# Substitutions in a minibinder against UPF0102 protein BXY64_3241

The target is UPF0102 protein BXY64_3241, from Bacteroidota.

Target sequence: MAKHNELGKLGEDLAVKHLIGLGYQILNRNWIYQKKELDVVALKDDFLVVVEVKSRSTDYFEHPADAITLSKIKLLVKATQAYVDLKEIKQEVRFDVVSVIKKGEKYVIEHIEDAFIAPVD

Starting binder sequence: MSYEELLERRKEASRKVMSAMEEIRENGSKEEYHAAWDVFLEVNKKMRALQKEVRENPDLSDEEAARRFAEIEEEGFFRVAEELAEIRQ

The two are predicted to dock like this:
Amino acid sequence: MAKHNELGKLGEDLAVKHLIGLGYQILNRNWIYQKKELDVVALKDDFLVVVEVKSRSTDYFEHPADAITLSKIKLLVKATQAYVDLKEIKQEVRFDVVSVIKKGEKYVIEHIEDAFIAPVD
Amino acid sequence: MSYEELLERRKEASRKVMSAMEEIRENGSKEEYHAAWDVFLEVNKKMRALQKEVRENPDLSDEEAARRFAEIEEEGFFRVAEELAEIRQ
Repeated sequence: MAKHNELGKLGEDLAVKHLIGLGYQILNRNWIYQKKELDVVALKDDFLVVVEVKSRSTDYFEHPADAITLSKIKLLVKATQAYVDLKEIKQEVRFDVVSVIKKGEKYVIEHIEDAFIAPVD
Repeated sequence: MSYEELLERRKEASRKVMSAMEEIRENGSKEEYHAAWDVFLEVNKKMRALQKEVRENPDLSDEEAARRFAEIEEEGFFRVAEELAEIRQ
């Protein structure tokens, strides 16, 4: 689900800049394999970190549940398993959510580290 | 219990969590859905702490660590499913 518009592209760039500033090593952006998609894949503190990026022009989503759904979590798990298998990843997997919120002419970044341990299926 | 049986139980726990969260999303209030997420996140935090202890334990083989990870997740997700059922009572 890598839909791109101007806000979405800028939001992802801002998210990546934020992650790099915190010492994340970016491995992939917009990784697509057999219709499986990951927004950002990075390394941090001996974790493979899968980062879901959400771009919004309002901030009415103040709860983690408002930023990501269980349906999306299921898709992320499947895509991450494919990534891990294909790249032969040895690191433990962690999921982060980064929300980039446009407030007028400014952007606010909300970063939830280790947002969930995905139920496996 | 064999490792394969443990993985099947973890899969069952995961299905129960997903089913309960979907029911609450579809049929519950926004407040109930946020409460369900708070339960999920709090149990995840506890599971992560236990998994960190396993990862840092030099006395465990890779196989023992993998089994402990699966046990932690199986127990944690059944706990989530149990607590989610109580939200809807």

Nothing here comes from an assay: all structures and effects on binding are computed predictions.

## Trial 1: Q51->Y

True or false: Q51->Y would boost the binder's predicted affinity. False; it stays about level. Binder Q51, on helix 2, has no steady target contact to lose, and the tyrosine variant cannot be placed reliably. The starting design remains the incumbent, the best so far.

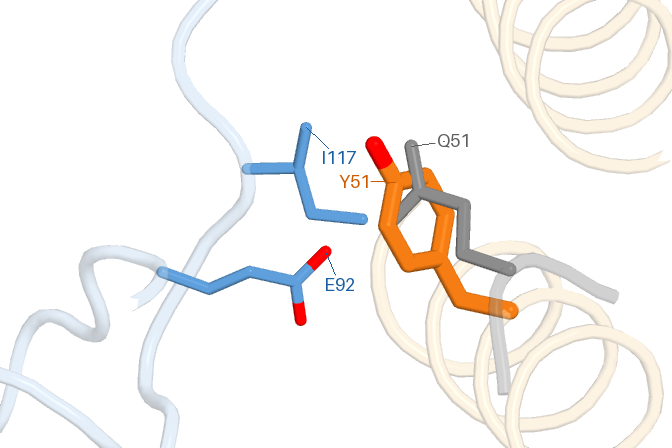
Q51->Y is shown with the old side chain in gray, the new one in orange and target E92 and I117 in blue. Only one of the repeated predictions is pictured each time, with dashes for its possible hydrogen bonds; only those that persist from model to model count as bonds in the text.

## Trial 2: W37->L

Is predicted binding gained or reduced with W37->L? Reduced. Binder W37, on helix 2, rests against target H63, A65 and I73. Leucine probably cannot cover the same surface as the broad ring, though the variant's position is uncertain. Tryptophan stays.

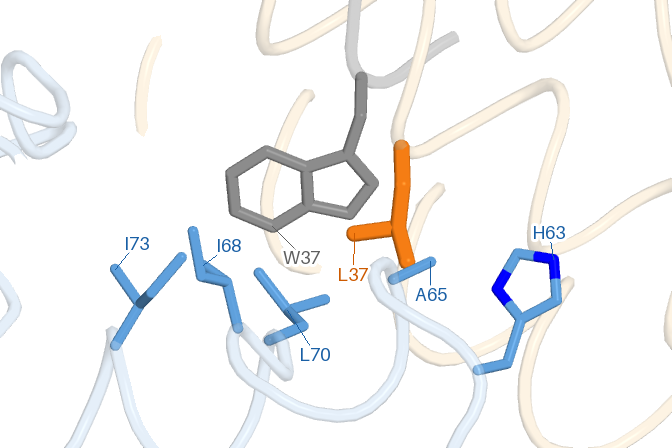
W37->L is shown with target H63, A65, I68, L70 and I73.

## Trial 3: R48->Y

Tighter or looser binding after R48->Y? Looser, by prediction. From helix 2, binder R48 forms salt bridges with target E92 and D114 and hydrogen-bonds to the V93 backbone. The variant yields no dependable complex, but losing a positive charge beside these acids is a likely cost. Arginine is kept.

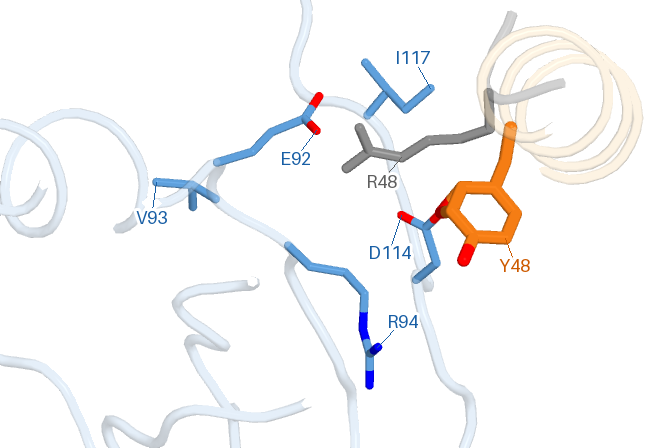
R48->Y appears beside target E92, V93 and D114.

## Trial 4: W37->I + R55->K

True or false: W37->I + R55->K would raise affinity. False; predicted affinity falls. These helix 2 substitutions remove the ring lying against target H63, A65 and I73 and shorten the side chain paired with target E92. With both changed and the binding geometry unresolved, neither can be singled out. The incumbent stands.

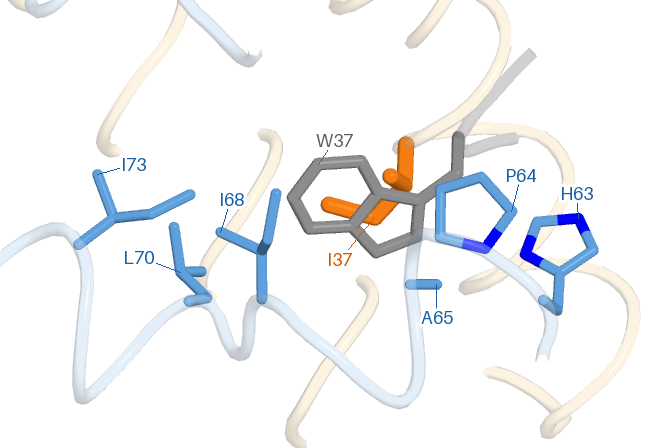
W37->I is drawn with target H63, A65 and I73.

## Trial 5: N44->D + R55->K

Is binding gained or reduced with N44->D + R55->K? Reduced, in the model. Binder N44, on helix 2, touches target I117, while binder R55 pairs with target E92. Aspartate may be unwelcome near nonpolar I117 and the target's acidic D114, but the variant's placement is doubtful and lysine could also contribute. Both substitutions are dropped.

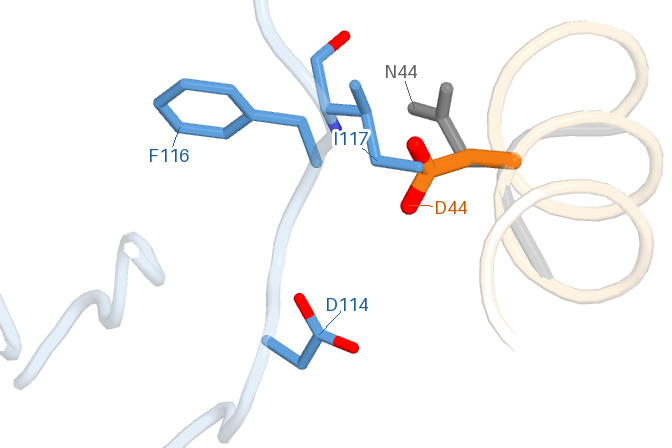
N44->D is laid onto the earlier design's pose beside target D114, F116 and I117.

## Trial 6: D38->E

Tighter or looser predicted binding after D38->E? Neither, really. Lengthening this helix 2 side chain loses its hydrogen bond to target H63, while binder R10 gains contact with target P119 and a salt bridge to D121. The lost bond may be minor, or offset by these gains. Aspartate stays.

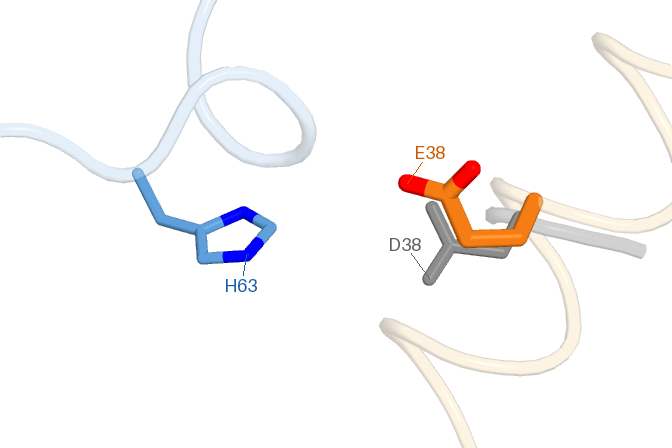
D38->E is shown beside target H63.

## Trial 7: L41->T + R48->Q

True or false: L41->T + R48->Q would improve affinity. False; computed affinity goes down. Binder L41, on helix 2, sits against target P64 and A115, and threonine offers less nonpolar surface. Glutamine cannot reproduce the salt bridges of binder R48. Either might matter, and no trustworthy structure separates them. Neither is kept.

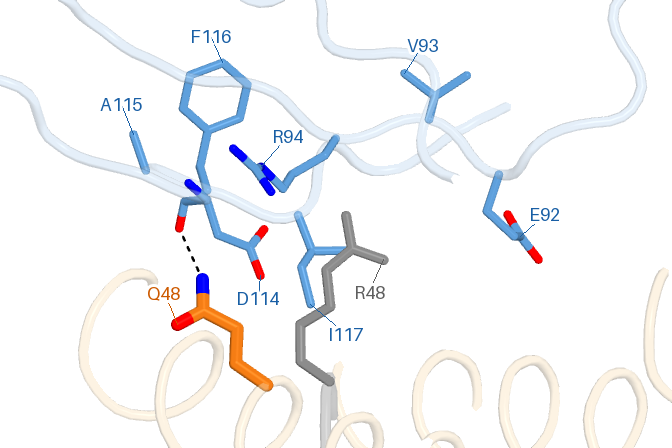
R48->Q appears with target E92, V93, D114 and I117.

## Trial 8: K11->T

Is predicted binding gained or reduced with K11->T? Neither; it is essentially unchanged. Binder K11, on helix 1, leans on target D121, whereas threonine only grazes V120 and D121. Binder N44 gains a hydrogen bond to the target's I117 backbone. The lysine seems dispensable, but the incumbent holds.

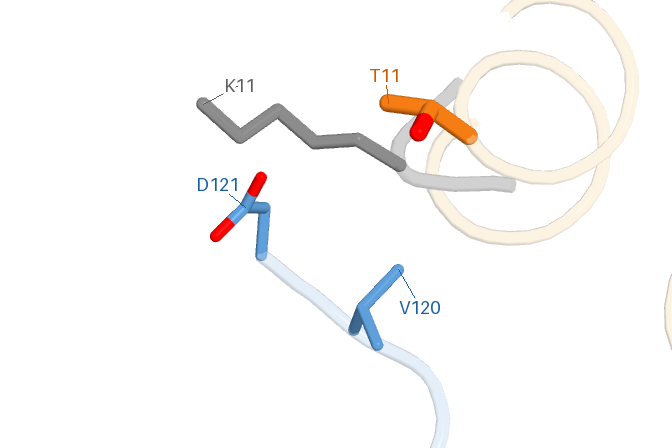
K11->T is drawn beside target V120 and D121.

## Trial 9: E22->R

Tighter or looser binding after E22->R? Looser, the model suggests. Binder E22, on helix 1, only brushes target L70, and the charge-reversed variant has no well-defined placement, so the contacts do not explain the loss. Glutamate remains.

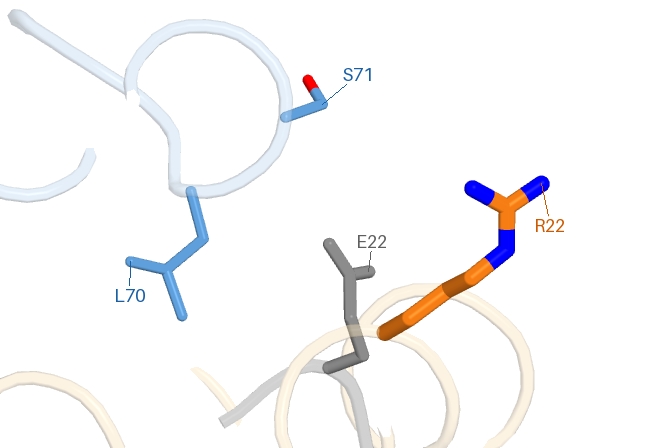
E22->R is shown near target L70 and S71.

## Trial 10: R55->M

True or false: R55->M would boost affinity. False; it is predicted to drop. Methionine is long but uncharged, so it cannot replace the salt bridge from binder R55 to target E92. That is a plausible cause, although the variant's arrangement is uncertain. The substitution is discarded.

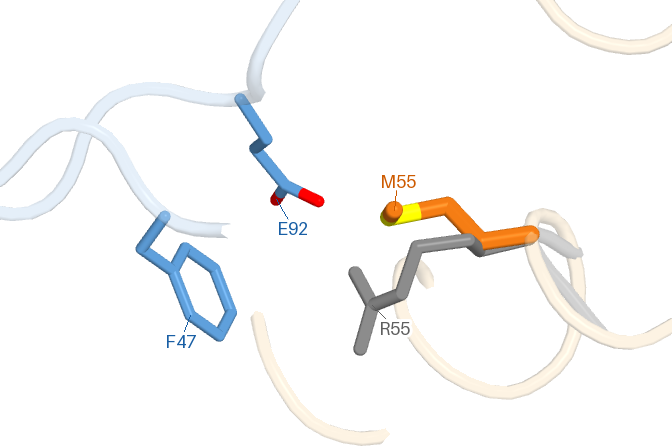
R55->M is laid onto the earlier design's pose near target F47 and E92.

## Trial 11: Y33->I

Is modelled binding gained or reduced with Y33->I? Neither; it stays about the same. Binder Y33, on helix 2, lies against target A65, which isoleucine scarcely reaches. In this design the contact appears to count for little. The starting design is still the incumbent.

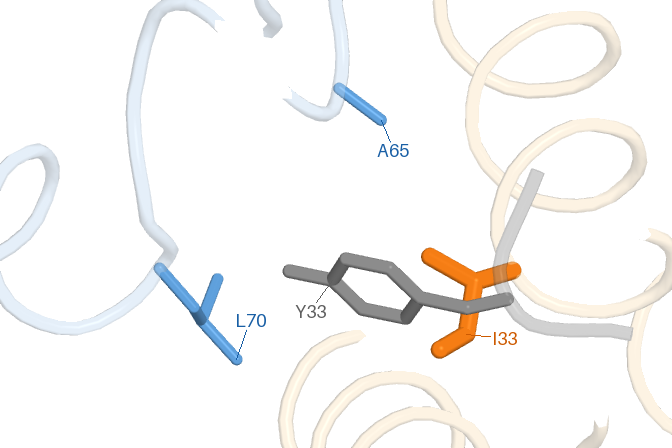
Y33->I appears beside target A65 and L70.

## Trial 12: L41->R

Tighter or looser binding after L41->R? Far tighter, by prediction. Leucine's packing against target P64 and A115 gives way to a hydrogen bond from arginine to the A115 backbone. Binder W37 now reaches target P64, and binder S14 and F77 both meet target V120.

A long hydrogen-bond donor seems to suit the accessible target backbone here, and the added packing may share the credit. This variant becomes the incumbent.

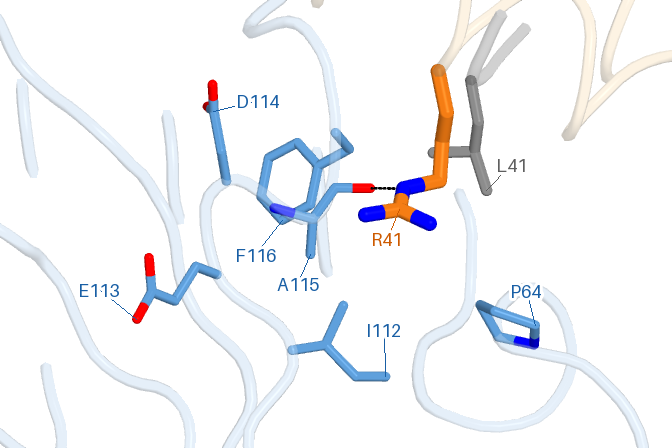
L41->R is drawn with target P64, E113, D114 and A115.

## Trial 13: Y33->I

True or false: with binder R41 in place, Y33->I would raise affinity. False; predicted affinity declines. Isoleucine again only skims target A65, but now binder R41 loses its bond to the target's A115 backbone. Binder W37 leaves target I68 and I73 for I112 and the A115 backbone, and binder R25 bonds to the target's I68 backbone.

This rearrangement may explain why a previously neutral substitution now carries a cost. Tyrosine is retained.

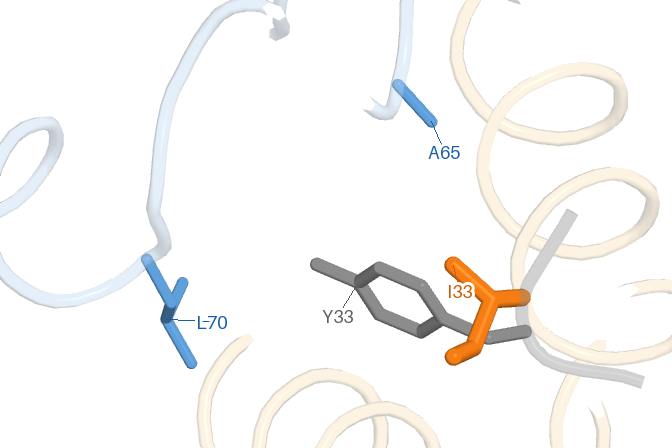
Y33->I is shown with target A65 and L70.

## Trial 14: Y33->S

Is predicted binding gained or reduced with Y33->S? Reduced. Serine loses the contact with target A65 and finds no steady replacement. Binder M21 leaves target L70 and binder S14 leaves target V120. Binder R25 gains a bond to the target's A65 backbone, and binder R41 switches from target A115 to E113. As in the previous trial, the ring may help seat this incumbent, so it stays.

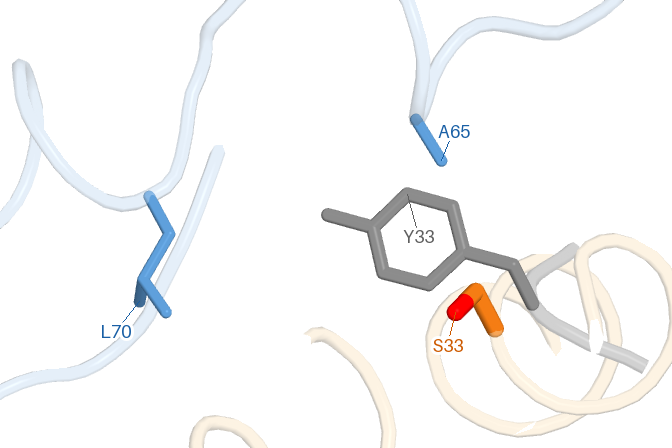
Y33->S appears near target A65 and L70.

## Trial 15: F40->M

Tighter or looser binding after F40->M? Much tighter, in the model. Binder F40, on helix 2, presses against target F116 and I117, while methionine touches them only lightly. Binder R25 and Y33 gain packing against target L70, and binder R41 moves its hydrogen bond from the target's A115 backbone to that of E113.

The local contacts do not explain so large a gain. Perhaps a slimmer, flexible side chain lets the surrounding interface settle. The substitution joins the incumbent.

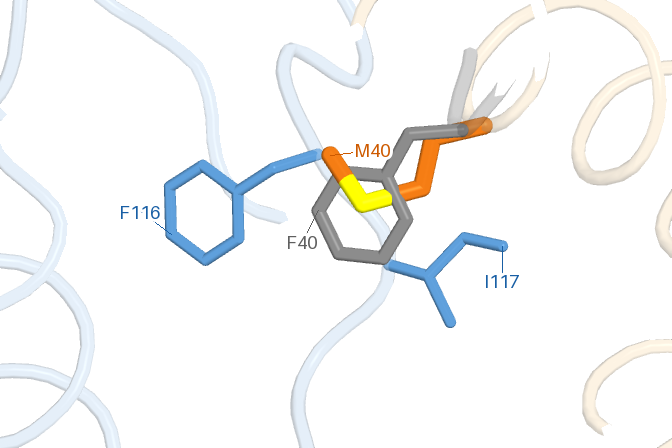
F40->M is drawn beside target F116 and I117.

## Trial 16: M18->Y + F69->K

True or false: M18->Y + F69->K would boost affinity. True; predicted affinity goes up. On helix 1, methionine touches target K74 and P119, whereas tyrosine spans L70, I73 and P119 and hydrogen-bonds to the I117 backbone. On helix 3, lysine turns phenylalanine's packing against target E92 into a salt bridge.

Binder M40 and M47 also settle against target F116 and I117, respectively, while binder E22 loses a salt bridge to target K74. Both substitutions look chemically suitable, but neither is tested alone. They are carried forward together.

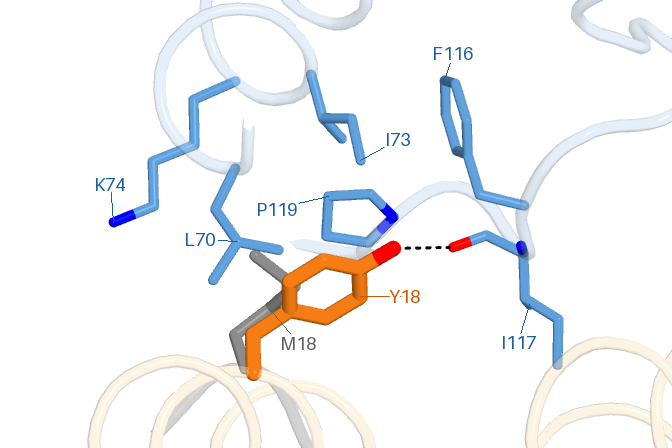
M18->Y is shown among target L70, I73, K74, I117 and P119.

## Trial 17: R48->F

Is computed binding gained or reduced with R48->F? Greatly reduced. Phenylalanine keeps arginine's contact with target F47 but loses the hydrogen bond to the V93 backbone and the salt bridge to D114. Binder M40 also comes away from target F116 and I117. Together with the tyrosine result, this suggests that packing cannot replace arginine's polar bonds. The incumbent is unchanged.

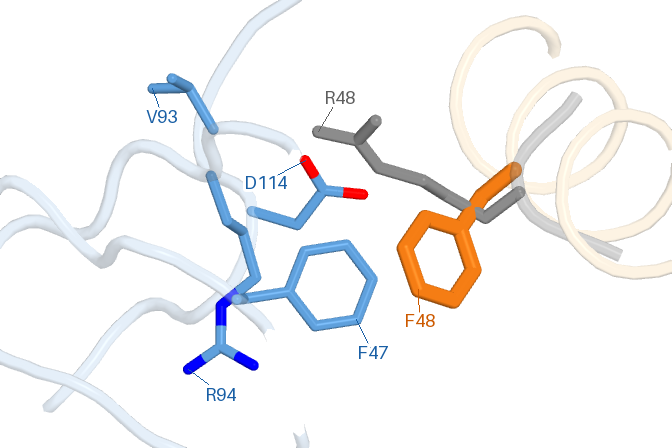
R48->F appears with target F47, V93, R94 and D114.

## Trial 18: D38->T + N44->D

Tighter or looser predicted binding after D38->T + N44->D? Looser. Threonine preserves the hydrogen bond to target H63. Binder D44 still touches target I117, but puts a negative charge beside target D114, to which asparagine donates a hydrogen bond. Binder W37 also loses target F116. Repulsion is the likeliest cause and fits trial 5, though neither trial isolates it. Both substitutions are set aside.

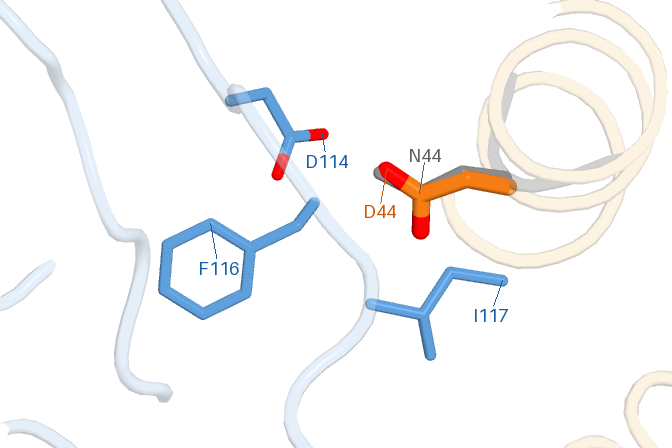
N44->D is drawn near target D114, F116 and I117.

## Trial 19: R10->W + M40->W

True or false: R10->W + M40->W would increase affinity. False; predicted affinity falls sharply. On helix 1, binder W10 touches target V120 as arginine does. Binder W40 keeps target F116 but trades I117 for I73 and P119, which binder Y18 also contacts in the incumbent. Y18 loses target L70 and its bond to the I117 backbone.

The bulky ring may displace Y18, outweighing new packing elsewhere, but a cost from R10->W cannot be excluded. Neither is adopted.

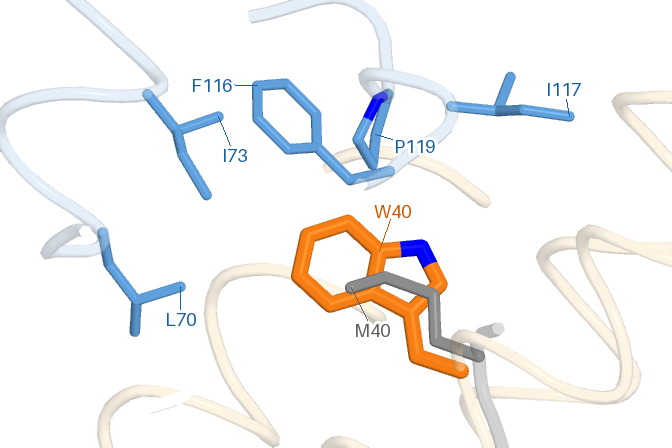
M40->W is shown among target L70, I73, F116, I117 and P119.

## The final design: M18->Y + F40->M + L41->R + F69->K

The best design is the incumbent from trial 16, which is predicted to bind far better than the start and has a confidently modelled interface.

Final binder sequence: MSYEELLERRKEASRKVYSAMEEIRENGSKEEYHAAWDVMREVNKKMRALQKEVRENPDLSDEEAARRKAEIEEEGFFRVAEELAEIRQ

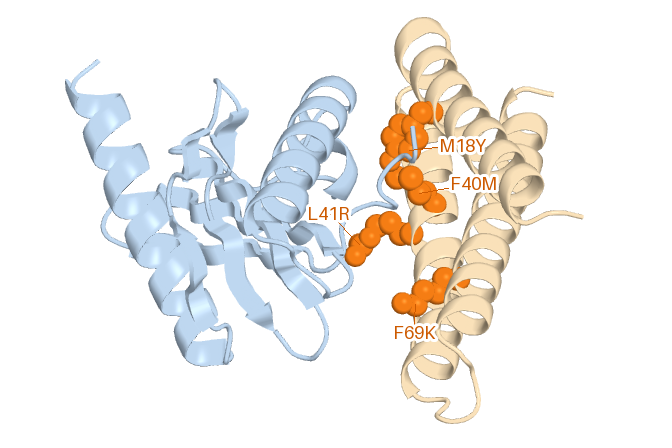
The whole final complex shows the target in pale blue and the binder in pale orange, with side chains that differ from the start as orange spheres.

## What this target wants from a binder

The predictions favor an interface centered on binder helix 2, with positive charges and hydrogen-bond donors facing the target's acids and backbone. Binder R48 engages target D114 and the V93 backbone, binder R55 and K69 pair with target E92, and binder R41 reaches the target's E113 backbone. Neutral N44 on the binder suits target D114.

For the nonpolar surface, they favor rings at particular sites: binder W37 across target P64, A65, I68, I73 and F116, and binder Y33 against target A65 and L70. Binder Y18, tested only together with K69, covers target L70, I73 and P119. At binder position 40, beside target F116 and I117, flexible methionine fares better than phenylalanine.

The predictions argue against removing the charge from binder R48 or R55, shrinking W37, placing arginine at 22, or shrinking Y33 once R41 is present. Aspartate at 44 and tryptophan at 40 also look best avoided, though that evidence comes only from paired substitutions.